# A nanobody on the helices of a YaaL family protein

The starting design is a 122-residue nanobody that lies against a mostly helical surface of a YaaL family protein from Lachnospiraceae.

Target sequence: MRLLFKKKPPKENLLLINEINKTKIALEAAYSNFENVVDPDLIDSCIYELNAVQNRYKYLIRQAKALDQKYC

Starting nanobody: DVQLVESGGGSVQAGGSLRLSCAASGRTSGIRAMAWFRQAPGKEREFVVAILFKNGIISYADSVKGRFTISVDNAKDTVYLQMNSLKPEDTAVYYCAAILRTTGPIPLEIYWGLGTQVTVSS

The two are predicted to dock like this:
């Protein structure tokens, strides 16, 4: 009979999930700042910030996928 | 997904002009802004110009103000960069970027083209 429950994820998984959630919130904030820019002098900094947070999010998603394959 | 294809790069003498194009294809209806960046050998990629579609605001880097002009076609899926009074310092690979609104839990994505080479000889 197969188990219906998975084991509690390792501590590393919980820390990574927390980092992903924090980075998702930062990405949403960066997007809001970009959409609300009224000063043209800030557009380049908003684009750089948005790109950086998006790259961090993509990196963390790749780490989560690699970890999931390890424990499956 | 959006694909960006730059064209119009080439070699020109200082004082000359070039016009770059960036054509967006795929899911282009979500594009909120388009921009040009450039990267010279051994340097970080740097901002050149952006246009925000919502309010029409255009921002130029100080180093290109008065010399470069961004424009957009009526469908807002192609942007142009008119580069006048070119200097050797403008030599770089020029990258197009598009900033898209998405329908997923992450509201925005940035897509980059492969780049087009601009070479300005003295």
């Amino acid at each position: 009979m197969r188990l219906l429950f998975k084991k509690k994820p390792p501590k590393e998984n919980l820390l990574l999930i927390n980092e992903i959630n924090k980075t998702k919130i930062a990405l949403e904030a960066a997007y809001s700042n970009f959409e609300n820019v009224v000063d043209p002098d800030l557009i380049d900094s908003c684009i750089y910030e948005l790109n950086a947070v998006q790259n961090r999010y993509k990196y963390l998603i790749r780490q989560a996928k690699a970890l999931d394959q390890k424990y499956c | 997904d959006v694909q960006l294809v730059e064209s119009g790069g080439g070699s020109v003498q200082a004082g000359g002009s070039l016009r770059l194009s960036c054509a967006a294809s795929g899911r282009t209806s979500g594009i909120r802004a388009m921009a040009w960046f450039r990267q010279a050998p051994g340097k970080e990629r740097e901002f050149v110009v952006a246009i925000l579609f919502k309010n029409g605001i255009i921002s130029y880097a100080d180093s290109v103000k008065g010399r470069f002009t961004i424009s957009v076609d009526n469908a807002k899926d192609t942007v142009y960069l008119q580069m006048n009074s070119l200097k050797p310092e403008d030599t770089a690979v020029y990258y197009c970027a598009a900033i898209l609104r998405t329908t997923g839990p992450i509201p925005l994505e940035i897509y980059w083209g492969l780049g087009t080479q601009v070479t300005v000889s003295s």

Numbering runs sequentially along each chain, without an antibody scheme. The nanobody's CDR3 loop covers the target's Leu27, Tyr31, Leu50 and Tyr57, while CDR2 rests near Pro40 and Ile43. The target's Phe34 lies between these patches and meets all three CDRs. From the framework, Phe37 and Phe47 lean on the target's Tyr48, and Trp112 hydrogen bonds to its Asn51.

The structures and changes in binding described here are all predictions, and none is a measurement. Each mutant is compared with its parent, the best design up to that point.

## The loops around the target's Tyr31 and Phe34

What happens when CDR3 takes P105Y, L108I and I110L? The predicted effect is positive, and this mutant becomes the parent. Pro105 only grazes the target's Lys24, whereas the larger tyrosine reaches its Ile20 and Tyr57. Ile108 keeps the target's Tyr31 but lets go of Leu50, and Leu110 preserves the packing on Leu50 and Asn51 and the backbone hydrogen bond to Gln54. The tyrosine's reach may help, but no swap is isolated, and the whole nanobody shifts, taking its framework off the target's Tyr48.

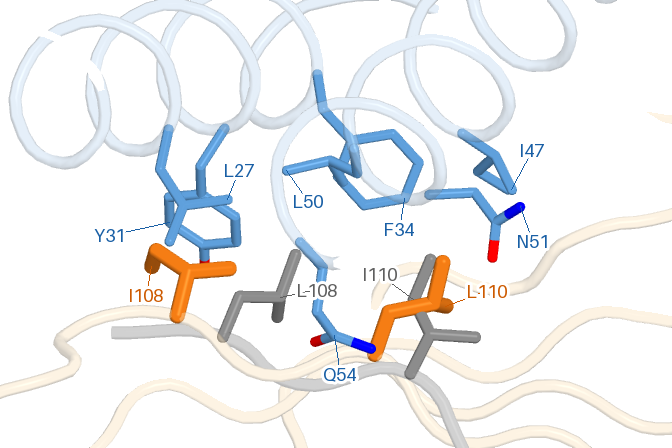
I110L and L108I near the target's Tyr31, Leu50 and Gln54, with old side chains gray, new ones orange and target residues blue. The close-ups each come from a single predicted structure, whose polar contacts are dashed; the description keeps to bonds found in a majority of the models.

How does the new parent take S59L in CDR2 with I99V and R101S in CDR3? The predicted effect is strongly negative. In the parent, Ser59 hydrogen bonds to the target's Val38 backbone, Ile99 sits among its Tyr31, Phe34, Ile47 and Leu50, and Arg101 forms a salt bridge with its Glu28. Giving up both polar links while shrinking a packed side chain may be too much, though the mutant has no reliable pose to confirm this.

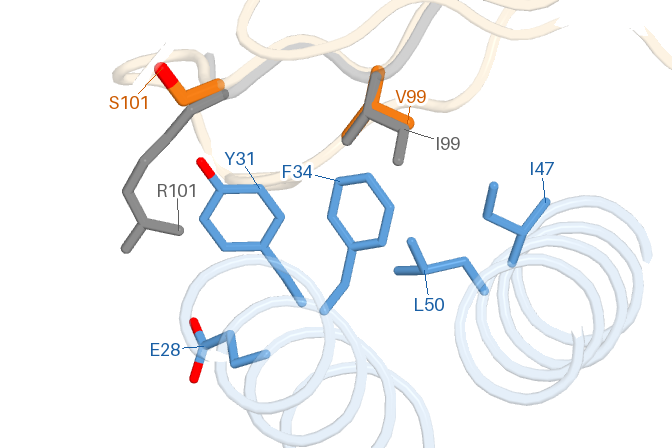
I99V and R101S beside the target's Glu28, Tyr31, Phe34 and Leu50.

What about one swap in each CDR, R32L, L52D and R101Y? Their predicted effect is negative, and the mutant cannot be placed with confidence. Arg32 rests on the target's Tyr31 in the parent, and Leu52 on its Phe34 and Glu35. Aspartate would put a negative charge beside that ring and that acid, a plausible mismatch, while tyrosine cannot reproduce the salt bridge from Arg101 to the target's Glu28.

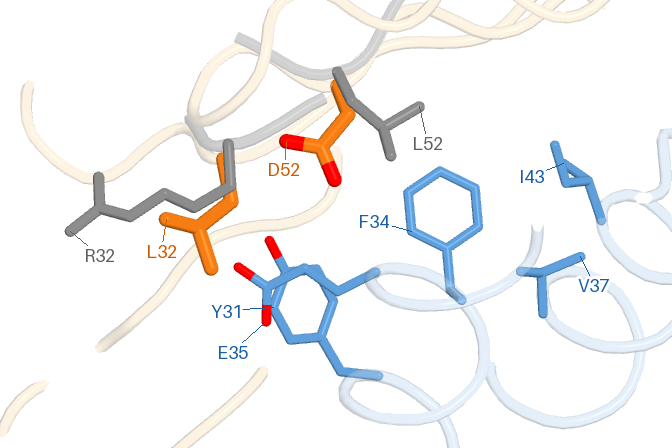
L52D and R32L near the target's Tyr31, Phe34 and Glu35.

Suppose R32L is combined with S59L and I99V? The predicted effect is strongly positive, and all three swaps are carried forward. Leu32 adds the target's Phe34 to the Tyr31 contact that arginine makes. Leu59 trades a hydrogen bond for packing on the target's Asp41, Ile43 and Asp44, and the smaller Val99 retains Phe34 and Leu50. The pose moves, returning the framework to the target's Tyr48. Better nonpolar coverage is a likely reason, yet each swap also appears in a losing mutant, so the combination matters.

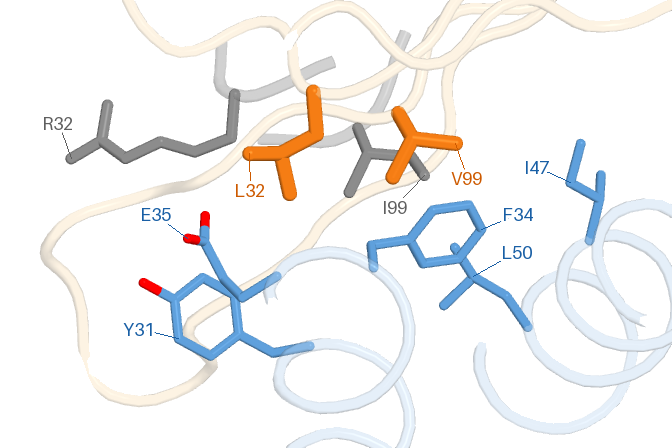
I99V and R32L against the target's Tyr31, Phe34 and Leu50.

## CDR2 and the flanks of CDR3

What comes of three serines, N55S, I57S and R101S? The predicted effect is large and negative. Position 55 has no lasting target contact in either form, and position 57 stays on the target's Pro40. Ser101 still touches the target's Tyr31 but loses the salt bridge that Arg101 makes, in this pose, with Glu35. That loss is the visible difference, which does not establish it as the cause.

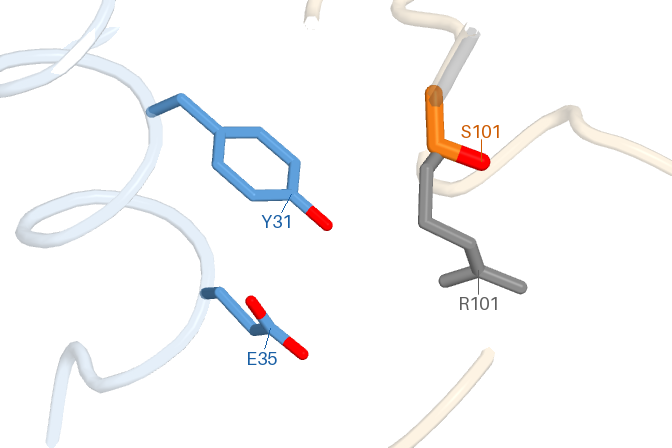
R101S beside the target's Tyr31 and Glu35.

How do I57T, Y105P and I106F fare together? Their predicted effect is sharply negative, with no dependable pose. The parent's Ile57 touches the target's Pro40, Tyr105 lies on its Lys24, and Ile106 fits among Lys24, Leu27 and Tyr57. Proline removes a broad ring and constrains the loop, which may leave it poorly shaped to hold a bulky phenylalanine next door.

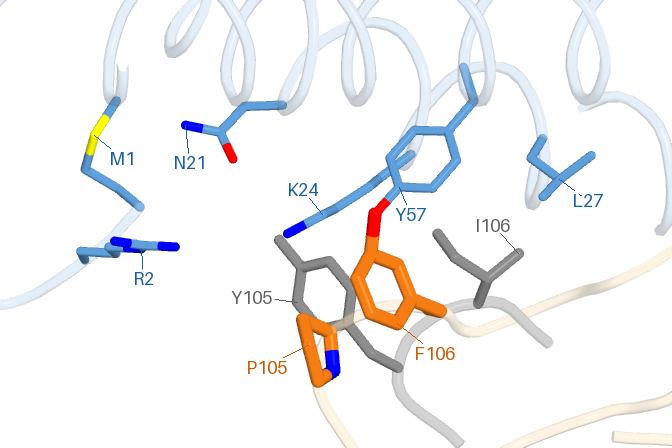
I106F and Y105P near the target's Lys24, Leu27 and Tyr57.

What if CDR1 takes L32K while CDR2 takes A50S and L52V? The predicted effect is heavily negative. Lys32 keeps the target's Tyr31 but leaves Phe34, and Val52 only brushes Phe34, where leucine packs on both it and Ile43. Position 50 stays marginal, lightly touching the target's Ile43. The nanobody shifts and loses framework contacts with the target's Tyr48, suggesting that nonpolar cover on Phe34 helps hold it in place.

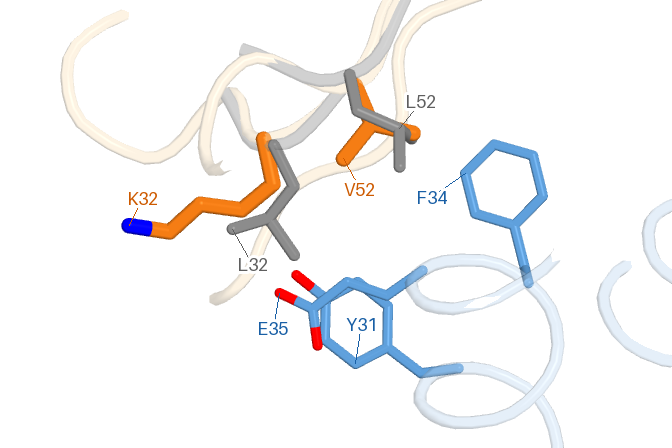
L52V and L32K near the target's Tyr31, Phe34 and Glu35, with the old binder laid onto the new pose.

What does F53M do alongside I57S and R101S? The predicted effect is positive, making this the new parent. Position 53 has no steady target contact before or after. Ser57 stays on the target's Pro40, and Ser101 keeps Tyr31 while giving up the bridge to Glu35, just as in the three-serine mutant. The bridge is evidently dispensable here. The two mutants differ only at positions 53 and 55, and contacts do not explain their opposite outcomes.

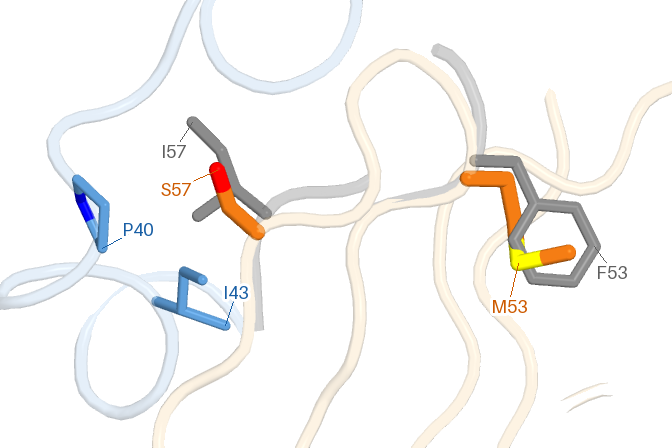
I57S and F53M, shown with the target's Pro40 and Ile43.

## CDR3 along the helices and CDR2 near the target's Pro40

How does CDR3 respond to S101K, Y105L and L110Y? The predicted effect is strongly negative, and no trustworthy pose emerges. The first two swaps alter residues lying on the target's Tyr31 and Lys24. Leu110 is more enclosed, packing on the target's Ile47, Leu50 and Asn51 while its backbone bonds to Gln54, so a long, rigid tyrosine may not fit.

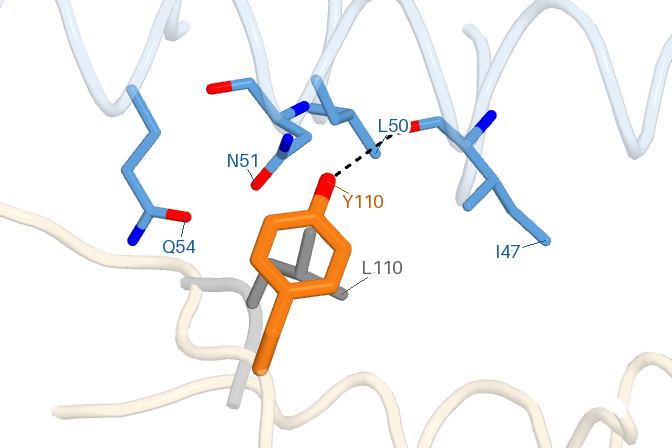
L110Y among the target's Ile47, Leu50, Asn51 and Gln54.

What follows from A35M, I108Y and L110A? A large negative effect is predicted, again without a reliable pose. Ala35 only skims the target's Ile47, but Ile108 now nestles among its Leu27, Ala30, Tyr31, Phe34 and Leu50. Tyrosine could crowd that hydrophobic site, while alanine at 110 would leave the neighboring patch largely uncovered.

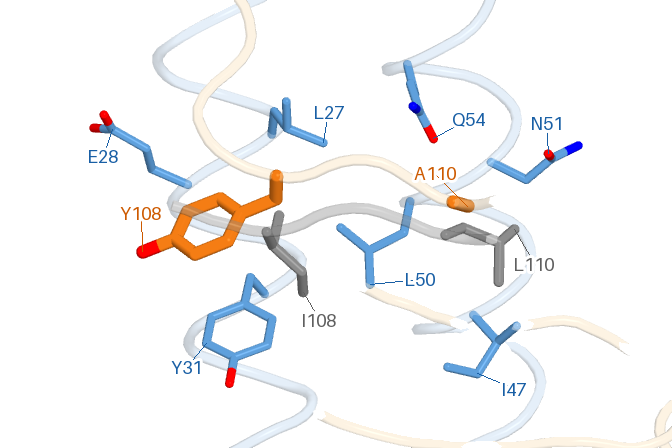
I108Y and L110A near the target's Leu27, Tyr31, Ile47 and Leu50.

What if S57I and L59S restore two starting residues, together with I106L? The predicted effect is markedly negative. Position 57 remains on the target's Pro40. Ser59 hydrogen bonds to the Pro40 backbone and keeps Ile43, but lacks leucine's packing on Asp41 and Asp44. Leu106 holds the target's Leu27 and Tyr57 while losing Lys24. The added hydrogen bond apparently fails to pay for the lost surface.

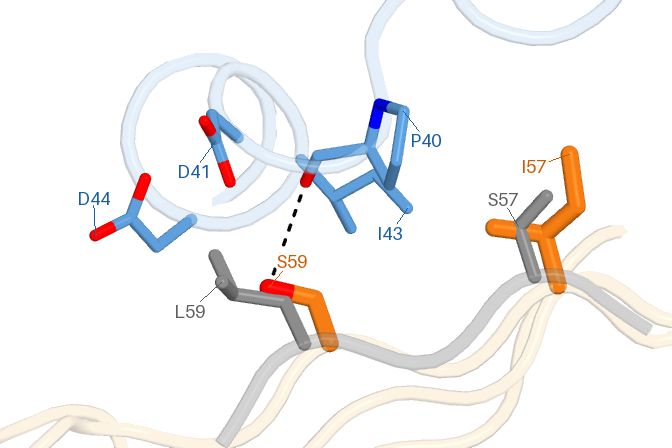
L59S and S57I beside the target's Pro40, Asp41, Ile43 and Asp44.

Where do Y105P, P107G and I108L lead? The predicted effect is negative by a wide margin. Pro105 comes away from the target's Lys24, as does the unchanged Ile106. Gly107 only grazes the target's Tyr31, where proline packs on both Tyr31 and Glu28, and Leu108 loses Leu27 and Ala30. Glycine's flexibility may add to this general loosening of the loop.

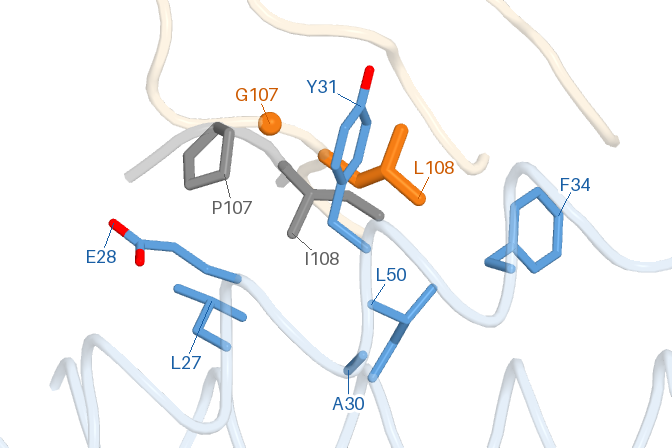
I108L and P107G near the target's Leu27, Glu28, Ala30 and Tyr31.

What is the result of N55G, S101R and I106T? The predicted effect is negative. Gly55 drops a faint contact with the target's Val37, and Arg101 lies on Tyr31 without regaining a salt bridge. Thr106 keeps the target's Leu27 and Tyr57 but misses Lys24, although Pro107 picks up Leu27. Threonine branches like isoleucine but is shorter and more polar, so it probably fills this site less well.

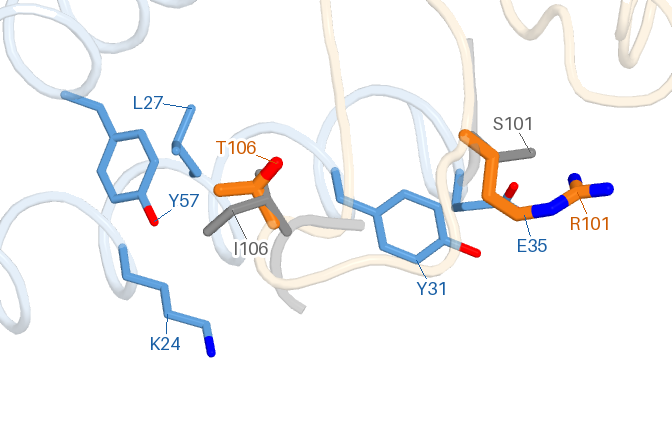
I106T and S101R with the target's Lys24, Leu27, Tyr31 and Tyr57.

How do L32F, L52S and L59V, all replacing leucines, turn out? Their predicted effect is strongly negative, leaving the pose uncertain. In the parent, Leu32 and Leu52 share the target's Phe34, and Leu59 stretches across its Asp41, Ile43 and Asp44. Serine and valine would shorten the reach of CDR2, and a larger ring at 32 may be unable to compensate.

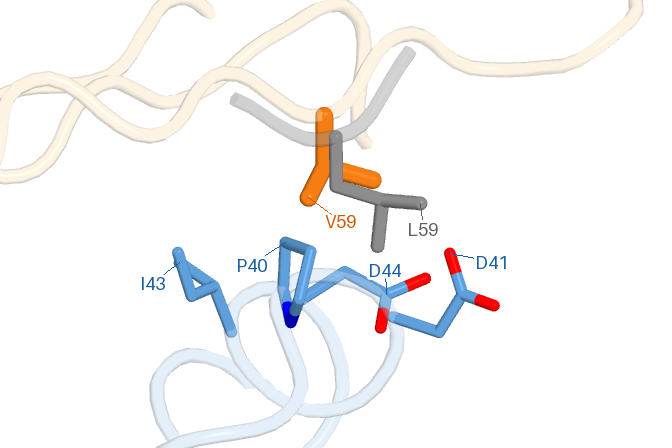
L59V beside the target's Pro40, Asp41, Ile43 and Asp44.

What happens when P107G and I108L come with S101R, and Tyr105 stays? The predicted effect is again large and negative. Arg101 gains a hydrogen bond to the target's Tyr31, but Gly107 makes little contact, Leu108 loses Leu27 and Phe34, and Ile106 slips off Lys24. Both mutants carrying P107G and I108L lose packing in this stretch, which implicates the pair without separating them.

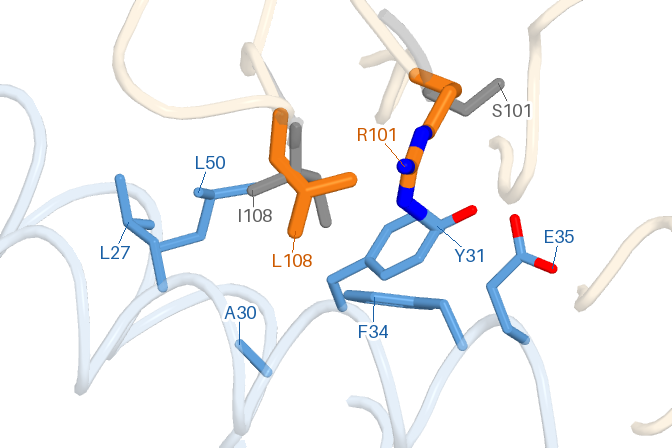
I108L and S101R near the target's Leu27, Tyr31, Phe34 and Leu50.

How does the interface take L32F, I108V and L110F, which all stay hydrophobic? The predicted effect is steeply negative, with no credible pose. Valine would likely underfill the site Ile108 occupies between the target's Leu27 and Leu50. Phenylalanines may overfill the places of Leu32, on the target's Phe34, and Leu110, on its Ile47. Hydrophobic character alone seems insufficient.

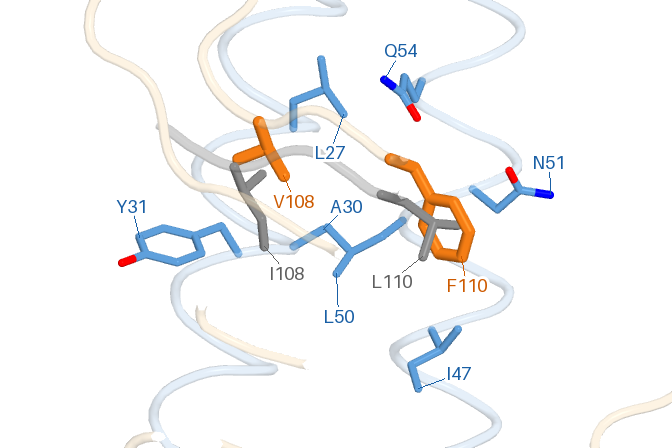
I108V and L110F among the target's Leu27, Tyr31, Ile47 and Leu50.

What about L110F with S57H and L59T in CDR2? A strongly negative effect is predicted, and the mutant's placement is unresolved. Histidine adds bulk where Ser57 meets the target's Pro40, and threonine offers less nonpolar surface than Leu59 to its Ile43. Every aromatic tried at 110 belongs to a losing mutant, which fits a tight site, though other swaps always accompany it.

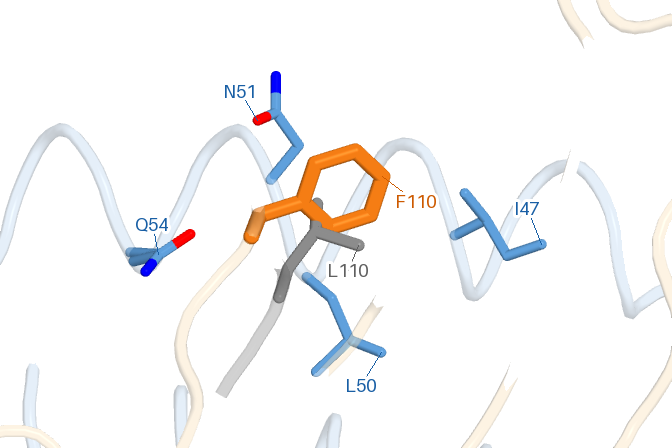
L110F beside the target's Ile47, Leu50, Asn51 and Gln54.

And how do P107L, I108L and L110Q affect CDR3? The predicted effect is severely negative, and no pose is convincing. Leucine at 107 frees a backbone that proline restrains against the target's Glu28 and Tyr31, and I108L moves a branch in a closely packed site. Glutamine would bring a polar amide to the target's Ile47 and Leu50. Any of these could contribute.

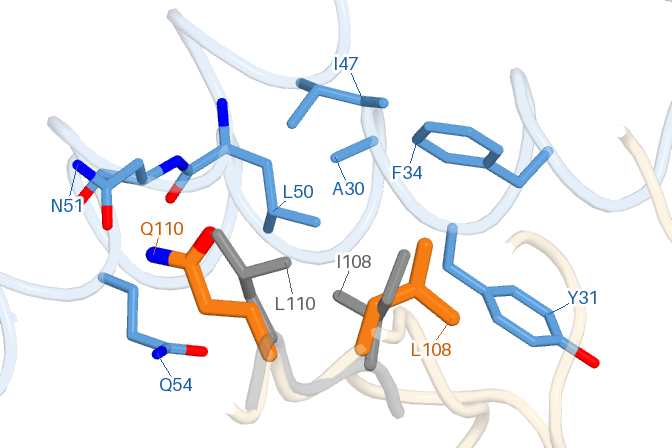
I108L and L110Q near the target's Tyr31, Phe34, Ile47 and Leu50, with the mutant laid onto the parent's pose.

## The interface as a whole

The best design carries R32L, F53M, I57S, S59L, I99V, R101S, P105Y, L108I and I110L. Its predicted effect relative to the start is strongly positive, although its modelled interface is only moderately confident.

Final nanobody: DVQLVESGGGSVQAGGSLRLSCAASGRTSGILAMAWFRQAPGKEREFVVAILMKNGSILYADSVKGRFTISVDNAKDTVYLQMNSLKPEDTAVYYCAAVLSTTGYIPIELYWGLGTQVTVSS

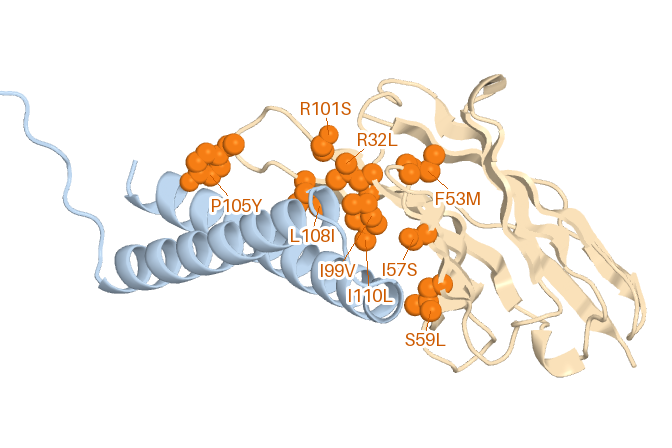
The whole final complex, with the target pale blue, the binder pale orange and side chains that differ from the start as orange spheres.

The predictions favor medium-sized aliphatic side chains on this target's exposed hydrophobic face. The binder's Leu32, Leu52 and Val99 surround the target's Phe34, Ile108 spans its Leu27, Tyr31 and Leu50, and Leu110 covers its Ile47 and Leu50 while keeping a backbone bond to Gln54. At one end, the binder's Tyr105, Ile106 and Pro107 follow the helix from the target's Lys24 to Tyr31. At the other, Leu59 reaches the target's Ile43 and Asp44, with framework Phe37 and Phe47 on its Tyr48. Serine can suffice at binder positions 57 and 101, and no salt bridge appears necessary.

Since swaps always come in groups, the cautions are inferences. The predictions disfavor charged or shorter residues at binder position 52, shorter ones at 59, aromatics at 32, 106, 108 and 110, small or polar residues at 110, and replacing Pro107 and Ile108 together. They favor close nonpolar fit over an extra hydrogen bond gained at its expense.